# Refining a minibinder against a Galdieria gamma-glutamylcyclotransferase family protein

Target sequence: MFVFVYGTLKRGFPNHEFMKGIFESQAVTLESYPLVVGTPMAVPFLLPFPSRGKRVKGELYKVDSTQLEYLDDFEAVQQGLYFRDSIHVEKLFEEPKQKTIVQSWAYFRGETGPSWASDCSCAQLFDNEHLEEYTLDKVKYFVPRSQR

Starting binder sequence: NIEERMEAKIKLAKLLLKERKSGSSKLEKRFFKRAYKRFKKKANMDNPKNRKLLKEMEELIKKM

The two are predicted to dock like this:
């Protein structure tokens, strides 16, 4: 199984120490989606509206079912902060290769979540800038989970 | 409040339907179905404004 991550779980980002599975490649979503940054925590969210926004750059990891359950808990899926759904991504390689498209899990903004997420609904976030990538310059405003 | 959030979701659903370039999206439809169910469960349904909001979302979902 694959999971596509686009935010703070990426290599060199604040939550990468909690990432599970084996790094496979950089990747870009086949379909476009709105990738937005929520306030006040500067948390990145992928919105569940295909064919809007941009093709989103991120990282692809090979995971097993136990690791996926861990990531669901990490992303507070039972609290409704994120939900997991299947998407297609194109693997990005540094050397020329045939285009490789794989099916992958990805985490989308849900409807609810912890109290701090009440101002980060999909409808409110849709008007934010639609990003191609959550970059390190965005991280300077990121509020780690422990400080929320 | 929950009513304002549903009004925002209705506005968004209308925008997404108007700008649809191709067929329905299961992901998009599931998102609004969950919003509908949550509003129905949590909002005060003795309020006729809330019953109207619920019905409006239901009709938008049918179009998705």
């Amino acid at each position: 199984m694959f999971v596509f991550v686009y935010g703070t779980l990426k290599r060199g980002f604040p939550n990468h120490e909690f990432m599970k599975g084996i790094f496979e490649s950089q990747a870009v979503t086949l379909e476009s989606y709105p990738l937005v940054v929520g306030t006040p925590m500067a948390v990145p969210f992928l919105l569940p509206f295909p064919s809007r926004g941009k093709r989103v750059k991120g990282e692809l990891y090979k995971v097993d079912s136990t690791q996926l359950e861990y990531l669901d808990d990490f992303e507070a899926v039972q609290q409704g902060l994120y939900f997991r759904d299947s998407i297609h991504v194109e693997k990005l390689f540094e050397e020329p290769k045939q285009k490789t498209i794989v099916q992958s899990w990805a985490y989308f903004r849900g409807e609810t979540g912890p109290s701090w997420a009440s101002d980060c609904s999909c409808a409110q976030l849709f008007d934010n800038e639609h990003l191609e990538e959550y970059t390190l310059d965005k991280v300077k405003y990121f509020v780690p989970r422990s400080q929320r | 409040n929950i009513e304002e959030r549903m009004e925002a979701k209705i506005k968004l659903a209308k925008l997404l339907l108007k700008e649809r370039k191709s067929g329905s999206s299961k992901l998009e439809k599931r998102f609004f179905k969950r919003a509908y169910k949550r509003f129905k469960k949590k909002a005060n349904m003795d309020n006729p404004k809330n019953r109207k909001l619920l019905k409006e979302m239901e009709e938008l979902i049918k179009k998705m």

All structures and binding outcomes here come from computation, and none has been measured.

## Round 1: F31M and R34H

With F31M and R34H, the binder is predicted to grip the target far worse. Both sit in its second helix, where F31 packs against target P48, F49, E111 and C122, and R34 against target F83. The variant has no reliable modelled placement, so its contacts are unknown. Losing a broad aromatic ring may be costly, but either substitution could be responsible.

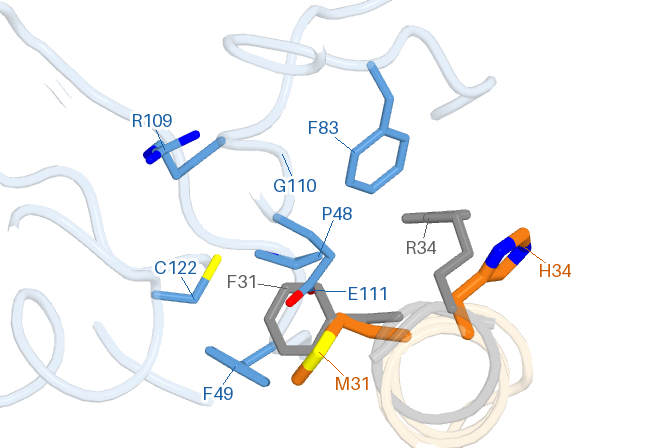
F31M and R34H near target P48, F49, F83, E111 and C122, with old side chains gray, new ones orange and target residues blue. Only one of the repeated predictions is pictured each time, with dashes for its possible hydrogen bonds; the discussion ignores those that don't recur across predictions.

## Round 2: F32I and A35K

With F32I and A35K, the binder is expected to bind far less tightly. In the parent sequence's second helix, F32 touches target F49, and the A35 backbone hydrogen-bonds to target E111. No dependable complex emerges, perhaps because isoleucine covers F49 poorly or lysine needs too much room.

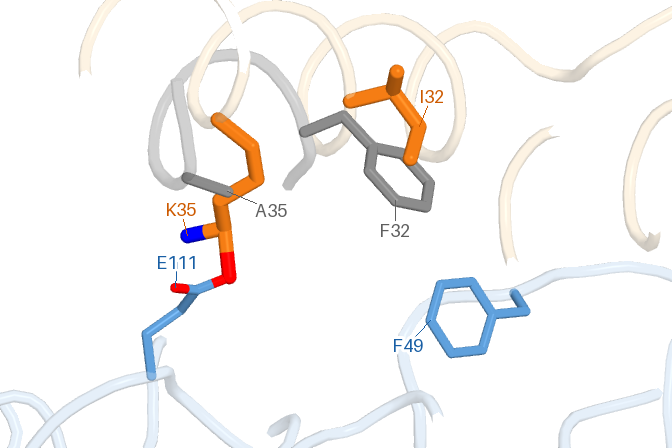
F32I and A35K beside target F49 and E111.

## Round 3: L16F and L27H

The binder with L16F and L27H is predicted to underperform the parent sequence badly, and its position on the target becomes uncertain. L16, in the first helix, contacts target F49, R52 and F126. L27, in the second, rests against target P48, P50, F83, D85 and F108, a largely nonpolar patch that may not suit histidine.

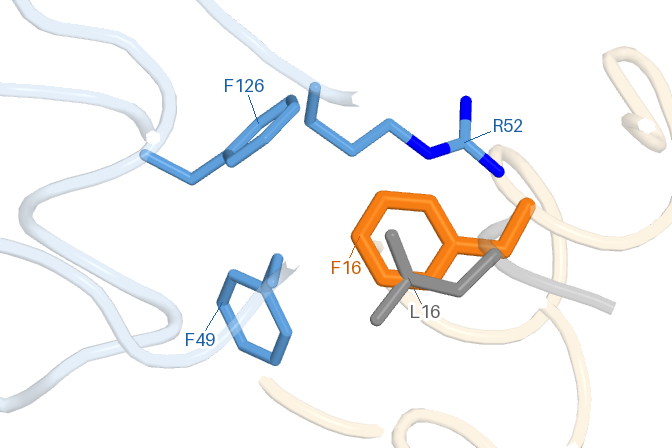
L16F beside target F49, R52 and F126.

## Round 4: S24V

S24V in the binder is expected to lower affinity sharply, leaving no trustworthy bound arrangement. This loop serine makes no persistent target contact, so the interface offers no explanation. Branched valine may disturb the loop's shape.

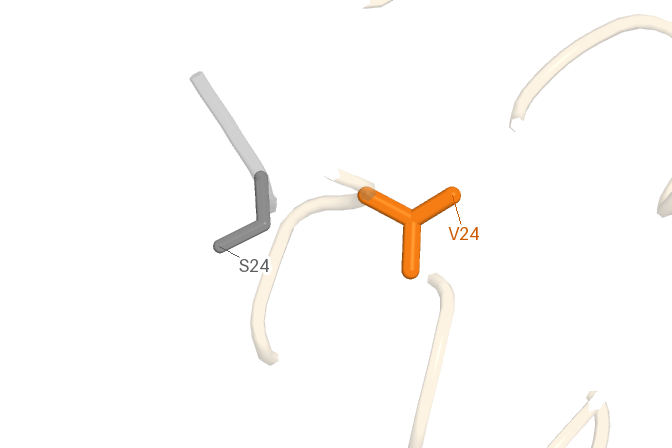
S24V, with no target residue near enough to draw.

## Round 5: R5Q and L16F

For R5Q with L16F, predicted affinity improves. In the first helix, Q5 hydrogen-bonds to the backbone of target S118, whereas R5 had no lasting partner. F16 retains leucine's packing against target F49, R52 and F126, plausibly suiting these aromatic neighbours, though the backbone hydrogen bond to R52 disappears. Binder K9, L15 and E28 also lose packing contacts.

Both substitutions enter the parent sequence, with the credit undivided. Since F16 is tolerated here, suspicion for round 3 falls on L27H.

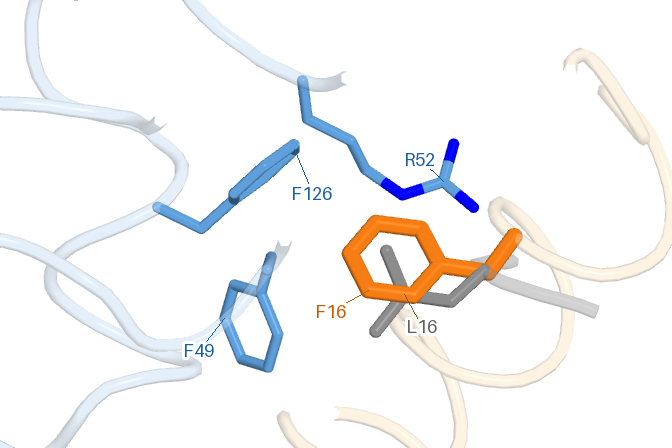
L16F with target F49, R52 and F126.

## Round 6: K11I and F16A

With K11I and F16A, the modelled grip is much weaker, and no convincing complex forms. K11, in the first helix, has no regular target contact, whereas F16 packs against target F49, R52 and F126. Alanine probably leaves that space unfilled, although K11I may contribute.

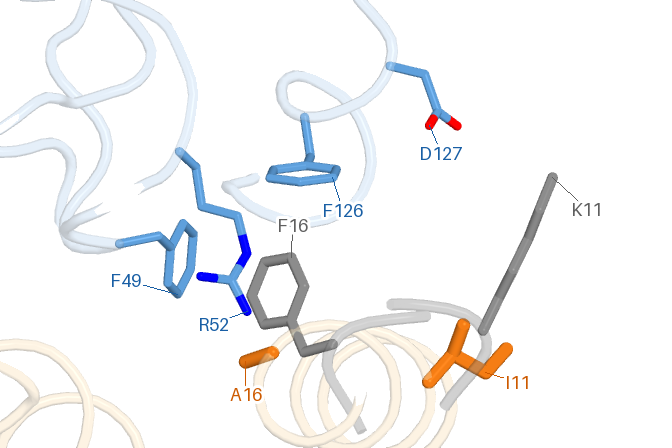
K11I and F16A near target F49, R52, F126 and D127.

## Round 7: Q5K and E19Y

With Q5K and E19Y, the binder is expected to bind less tightly. K5 preserves the hydrogen bond to the target's S118 backbone. In the binder's loop, however, E19 forms a salt bridge with target R52, which neutral tyrosine only grazes. The lost charge pair is the likelier cause.

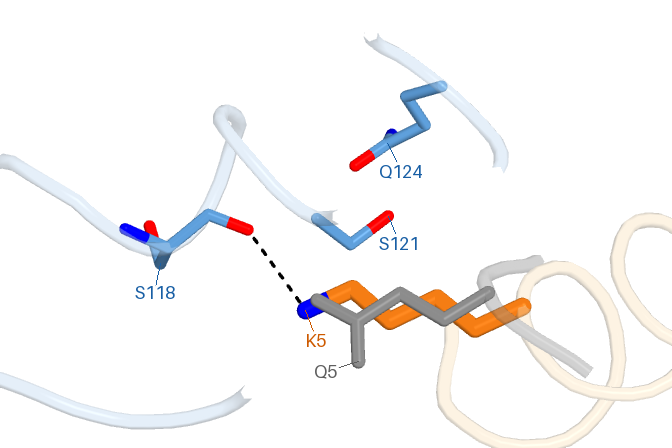
Q5K beside target S118, S121 and Q124.

## Round 8: Q5W and L12W

The binder with Q5W and L12W falls far behind the parent sequence in prediction and cannot be placed reliably. Tryptophan replaces both the glutamine bonded to target S118 and a first-helix leucine nestled among target F49, A123 and F126. Its double ring may be too bulky at either site.

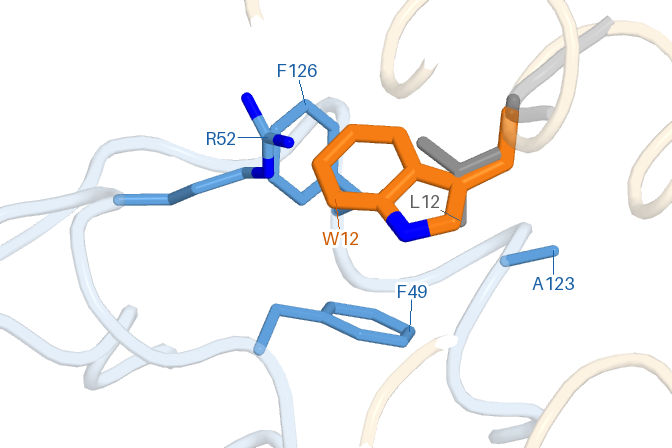
L12W, overlaid on the parent sequence's pose, near target F49, R52, A123 and F126.

## Round 9: E19F and E28R

E19F and E28R are expected to reduce affinity greatly, and the bound arrangement is unresolved. In the parent sequence, loop residue E19 and second-helix residue E28 both form salt bridges with target R52. Removing both acids while adding a positive charge plausibly turns attraction into repulsion.

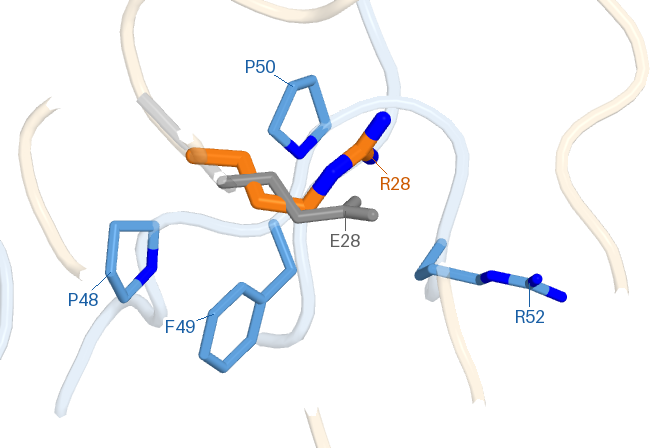
E28R near target P48, F49, P50 and R52.

## Round 10: E19W and S25I

For E19W with S25I, computed affinity is severely compromised, again without a credible placement. Tryptophan cannot reproduce the salt bridge to target R52, and isoleucine replaces a small second-helix serine touching target P50. Every aromatic tried at binder position 19 accompanies a decline, suggesting that the acid matters, though none is tested alone.

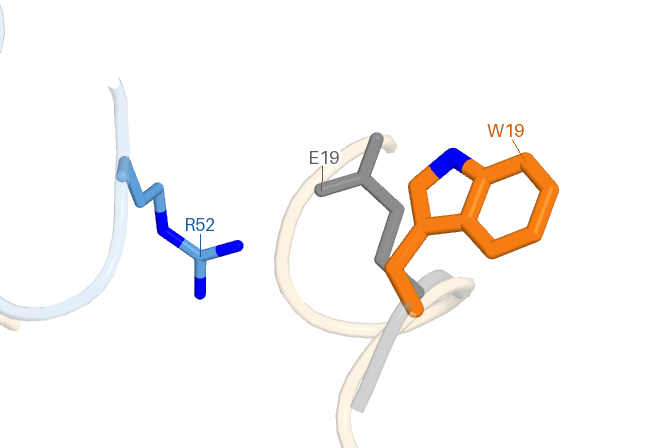
E19W, overlaid on the parent sequence's pose, beside target R52.

## Round 11: L27Q and E28I

With L27Q and E28I, the binder is predicted to hold the target less well. L27 packs against target P48, P50, F83 and F108, but polar Q27 keeps only P50. I28 exchanges the salt bridge with target R52 for packing against F49. Binder S25 loses contact with P50, while K21 settles against the like-charged R52. The shrunken nonpolar contact at position 27 is a plausible cause.

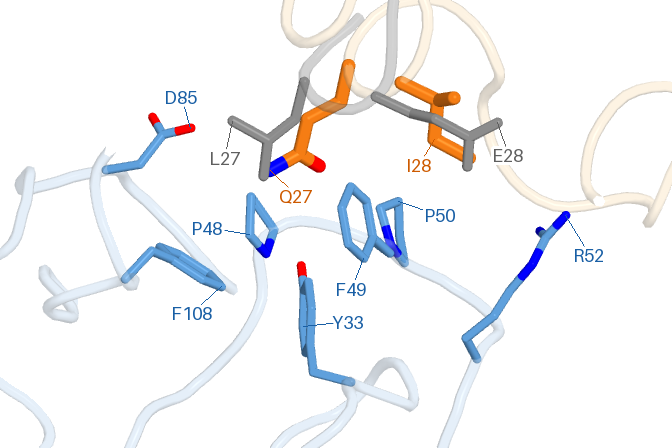
L27Q and E28I near target P48, F49, P50, R52 and F108.

## Round 12: K9A and E28I

With K9A and E28I, tighter binding is expected. In the first helix, K9 gives up a salt bridge with target E111, and A9 merely brushes target A123. I28 loses its predecessor's bridge to target R52 but packs against F49 and P50. Binder K21 gains a hydrogen bond to the target's S51 backbone, despite approaching positive R52.

Both substitutions are carried forward. Nonpolar packing may outweigh the two lost bridges, and the contrast with round 11 further implicates L27Q.

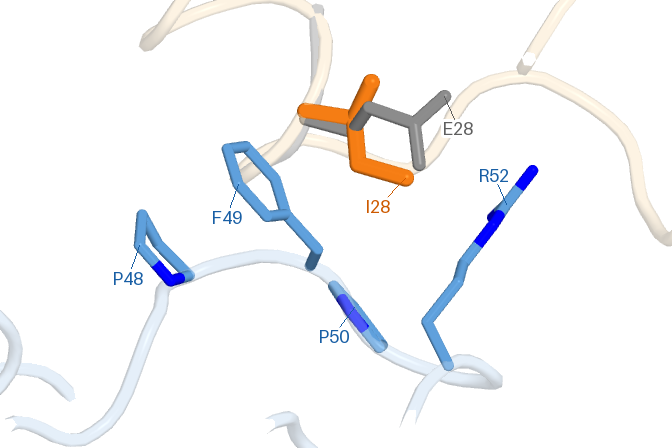
E28I beside target P48, F49, P50 and R52.

## Round 13: L27Q and F31Y

The binder with L27Q and F31Y roughly matches the parent sequence in predicted affinity. Q27 touches target P48 and P50 but loses F83, D85 and F108. Y31 retains phenylalanine's contacts with target F49 and C122, and adds hydrogen bonds to E111 and the A123 backbone. Binder A8 also meets target Q124. Gains and losses may cancel, and the parent sequence stays unchanged.

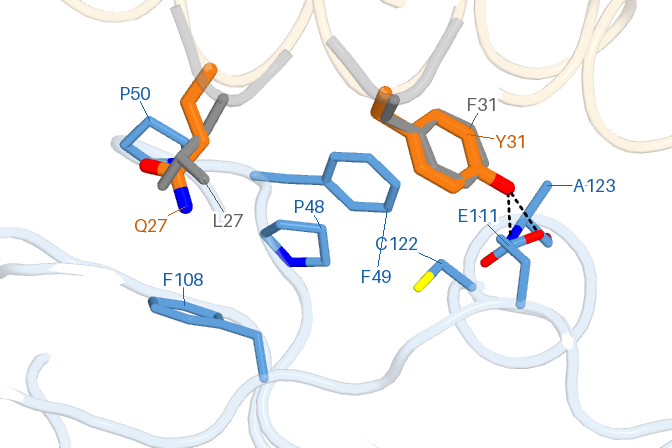
L27Q and F31Y near target P48, F49, P50, F108, E111, C122 and A123.

## Round 14: E19D and S25Q

E19D and S25Q are expected to raise affinity. The shorter D19 keeps the salt bridge with target R52 and adds a backbone hydrogen bond to it. Q25 loses serine's contact with target P50, and binder K21 loses its bond to target S51. A better-seated acid may explain the gain, although the effects are not separated. Both substitutions are retained.

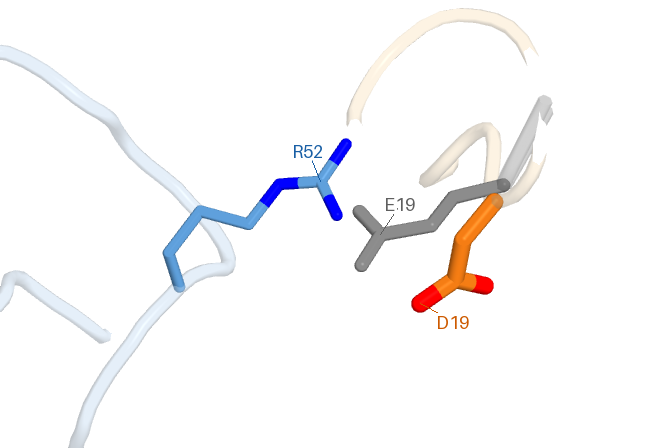
E19D beside target R52.

## Round 15: F31Y

For F31Y alone, predicted affinity improves. The ring still packs against target F49 and C122, now also touches A123, and hydrogen-bonds to that residue's backbone. Binder R30 loses contact with target F83. Tyrosine appears to add a polar anchor while preserving aromatic packing, supporting the idea that L27Q masked its benefit in round 13. It joins the parent sequence.

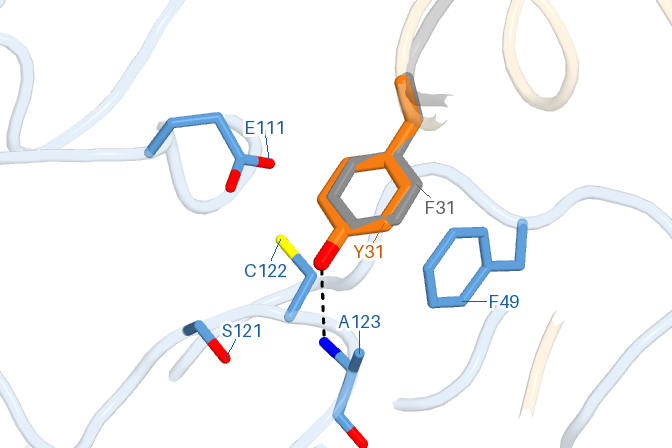
F31Y with target F49, E111, S121, C122 and A123.

## Round 16: L27Q and R38F

With L27Q and R38F, the predicted grip is far weaker. Q27 again keeps only target P50. Further along the second helix, F38 packs against target E111 and T112 but cannot form arginine's salt bridge with E111. Binder Y31 loses packing against target A123, and a new bridge from binder R30 to target D85 apparently fails to compensate. Either substitution may contribute.

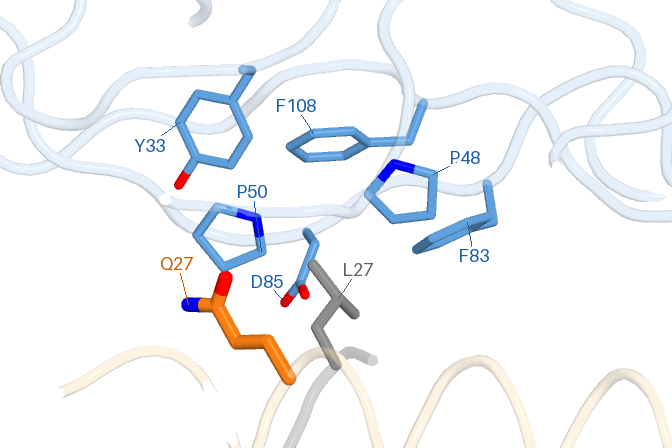
L27Q near target P48, P50, F83, D85 and F108.

## The resulting design

The best design comes from round 15 and carries R5Q, K9A, L16F, E19D, S25Q, E28I and F31Y. It is predicted to bind far better than the starting binder, with a confidently modelled interface.

Final binder sequence: NIEEQMEAAIKLAKLFLKDRKSGSQKLIKRYFKRAYKRFKKKANMDNPKNRKLLKEMEELIKKM

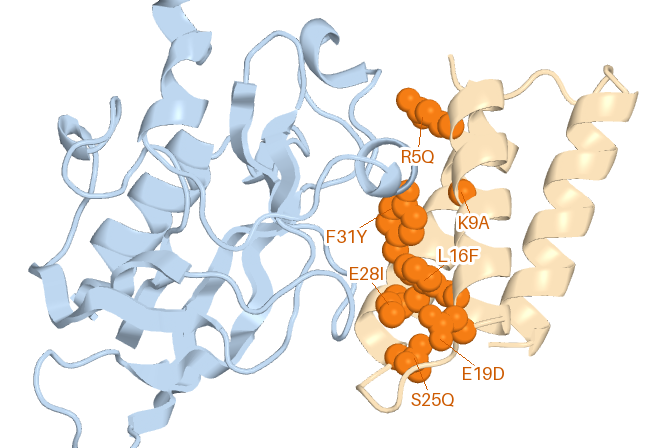
The final complex, with the target pale blue, the binder pale orange and side chains that differ from the start as orange spheres.

## What this target wants from a binder

The predictions favor a nonpolar core around target F49, built from binder L12, F16, I28 and Y31, with L12, L15 and F16 covering target F126. They favor leucine at binder position 27, against target P48, P50, F83 and F108. Tyrosine at 31, which reaches the target's A123 backbone, is the one gain isolated by a single substitution.

Around this core, the favored design places an acid at 19 against target R52, glutamine at 5 against the S118 backbone, arginine at 38 against E111 and lysine at 11 against D127. Not every salt bridge is needed, as those from positions 9 and 28 prove dispensable.

The predictions argue against valine at binder position 24. More tentatively, because the evidence comes from paired substitutions, they discourage polar residues at 27, aromatics at 19 or 38, arginine at 28, tryptophan at 5 or 12, and removal of the rings at 16, 31 or 32.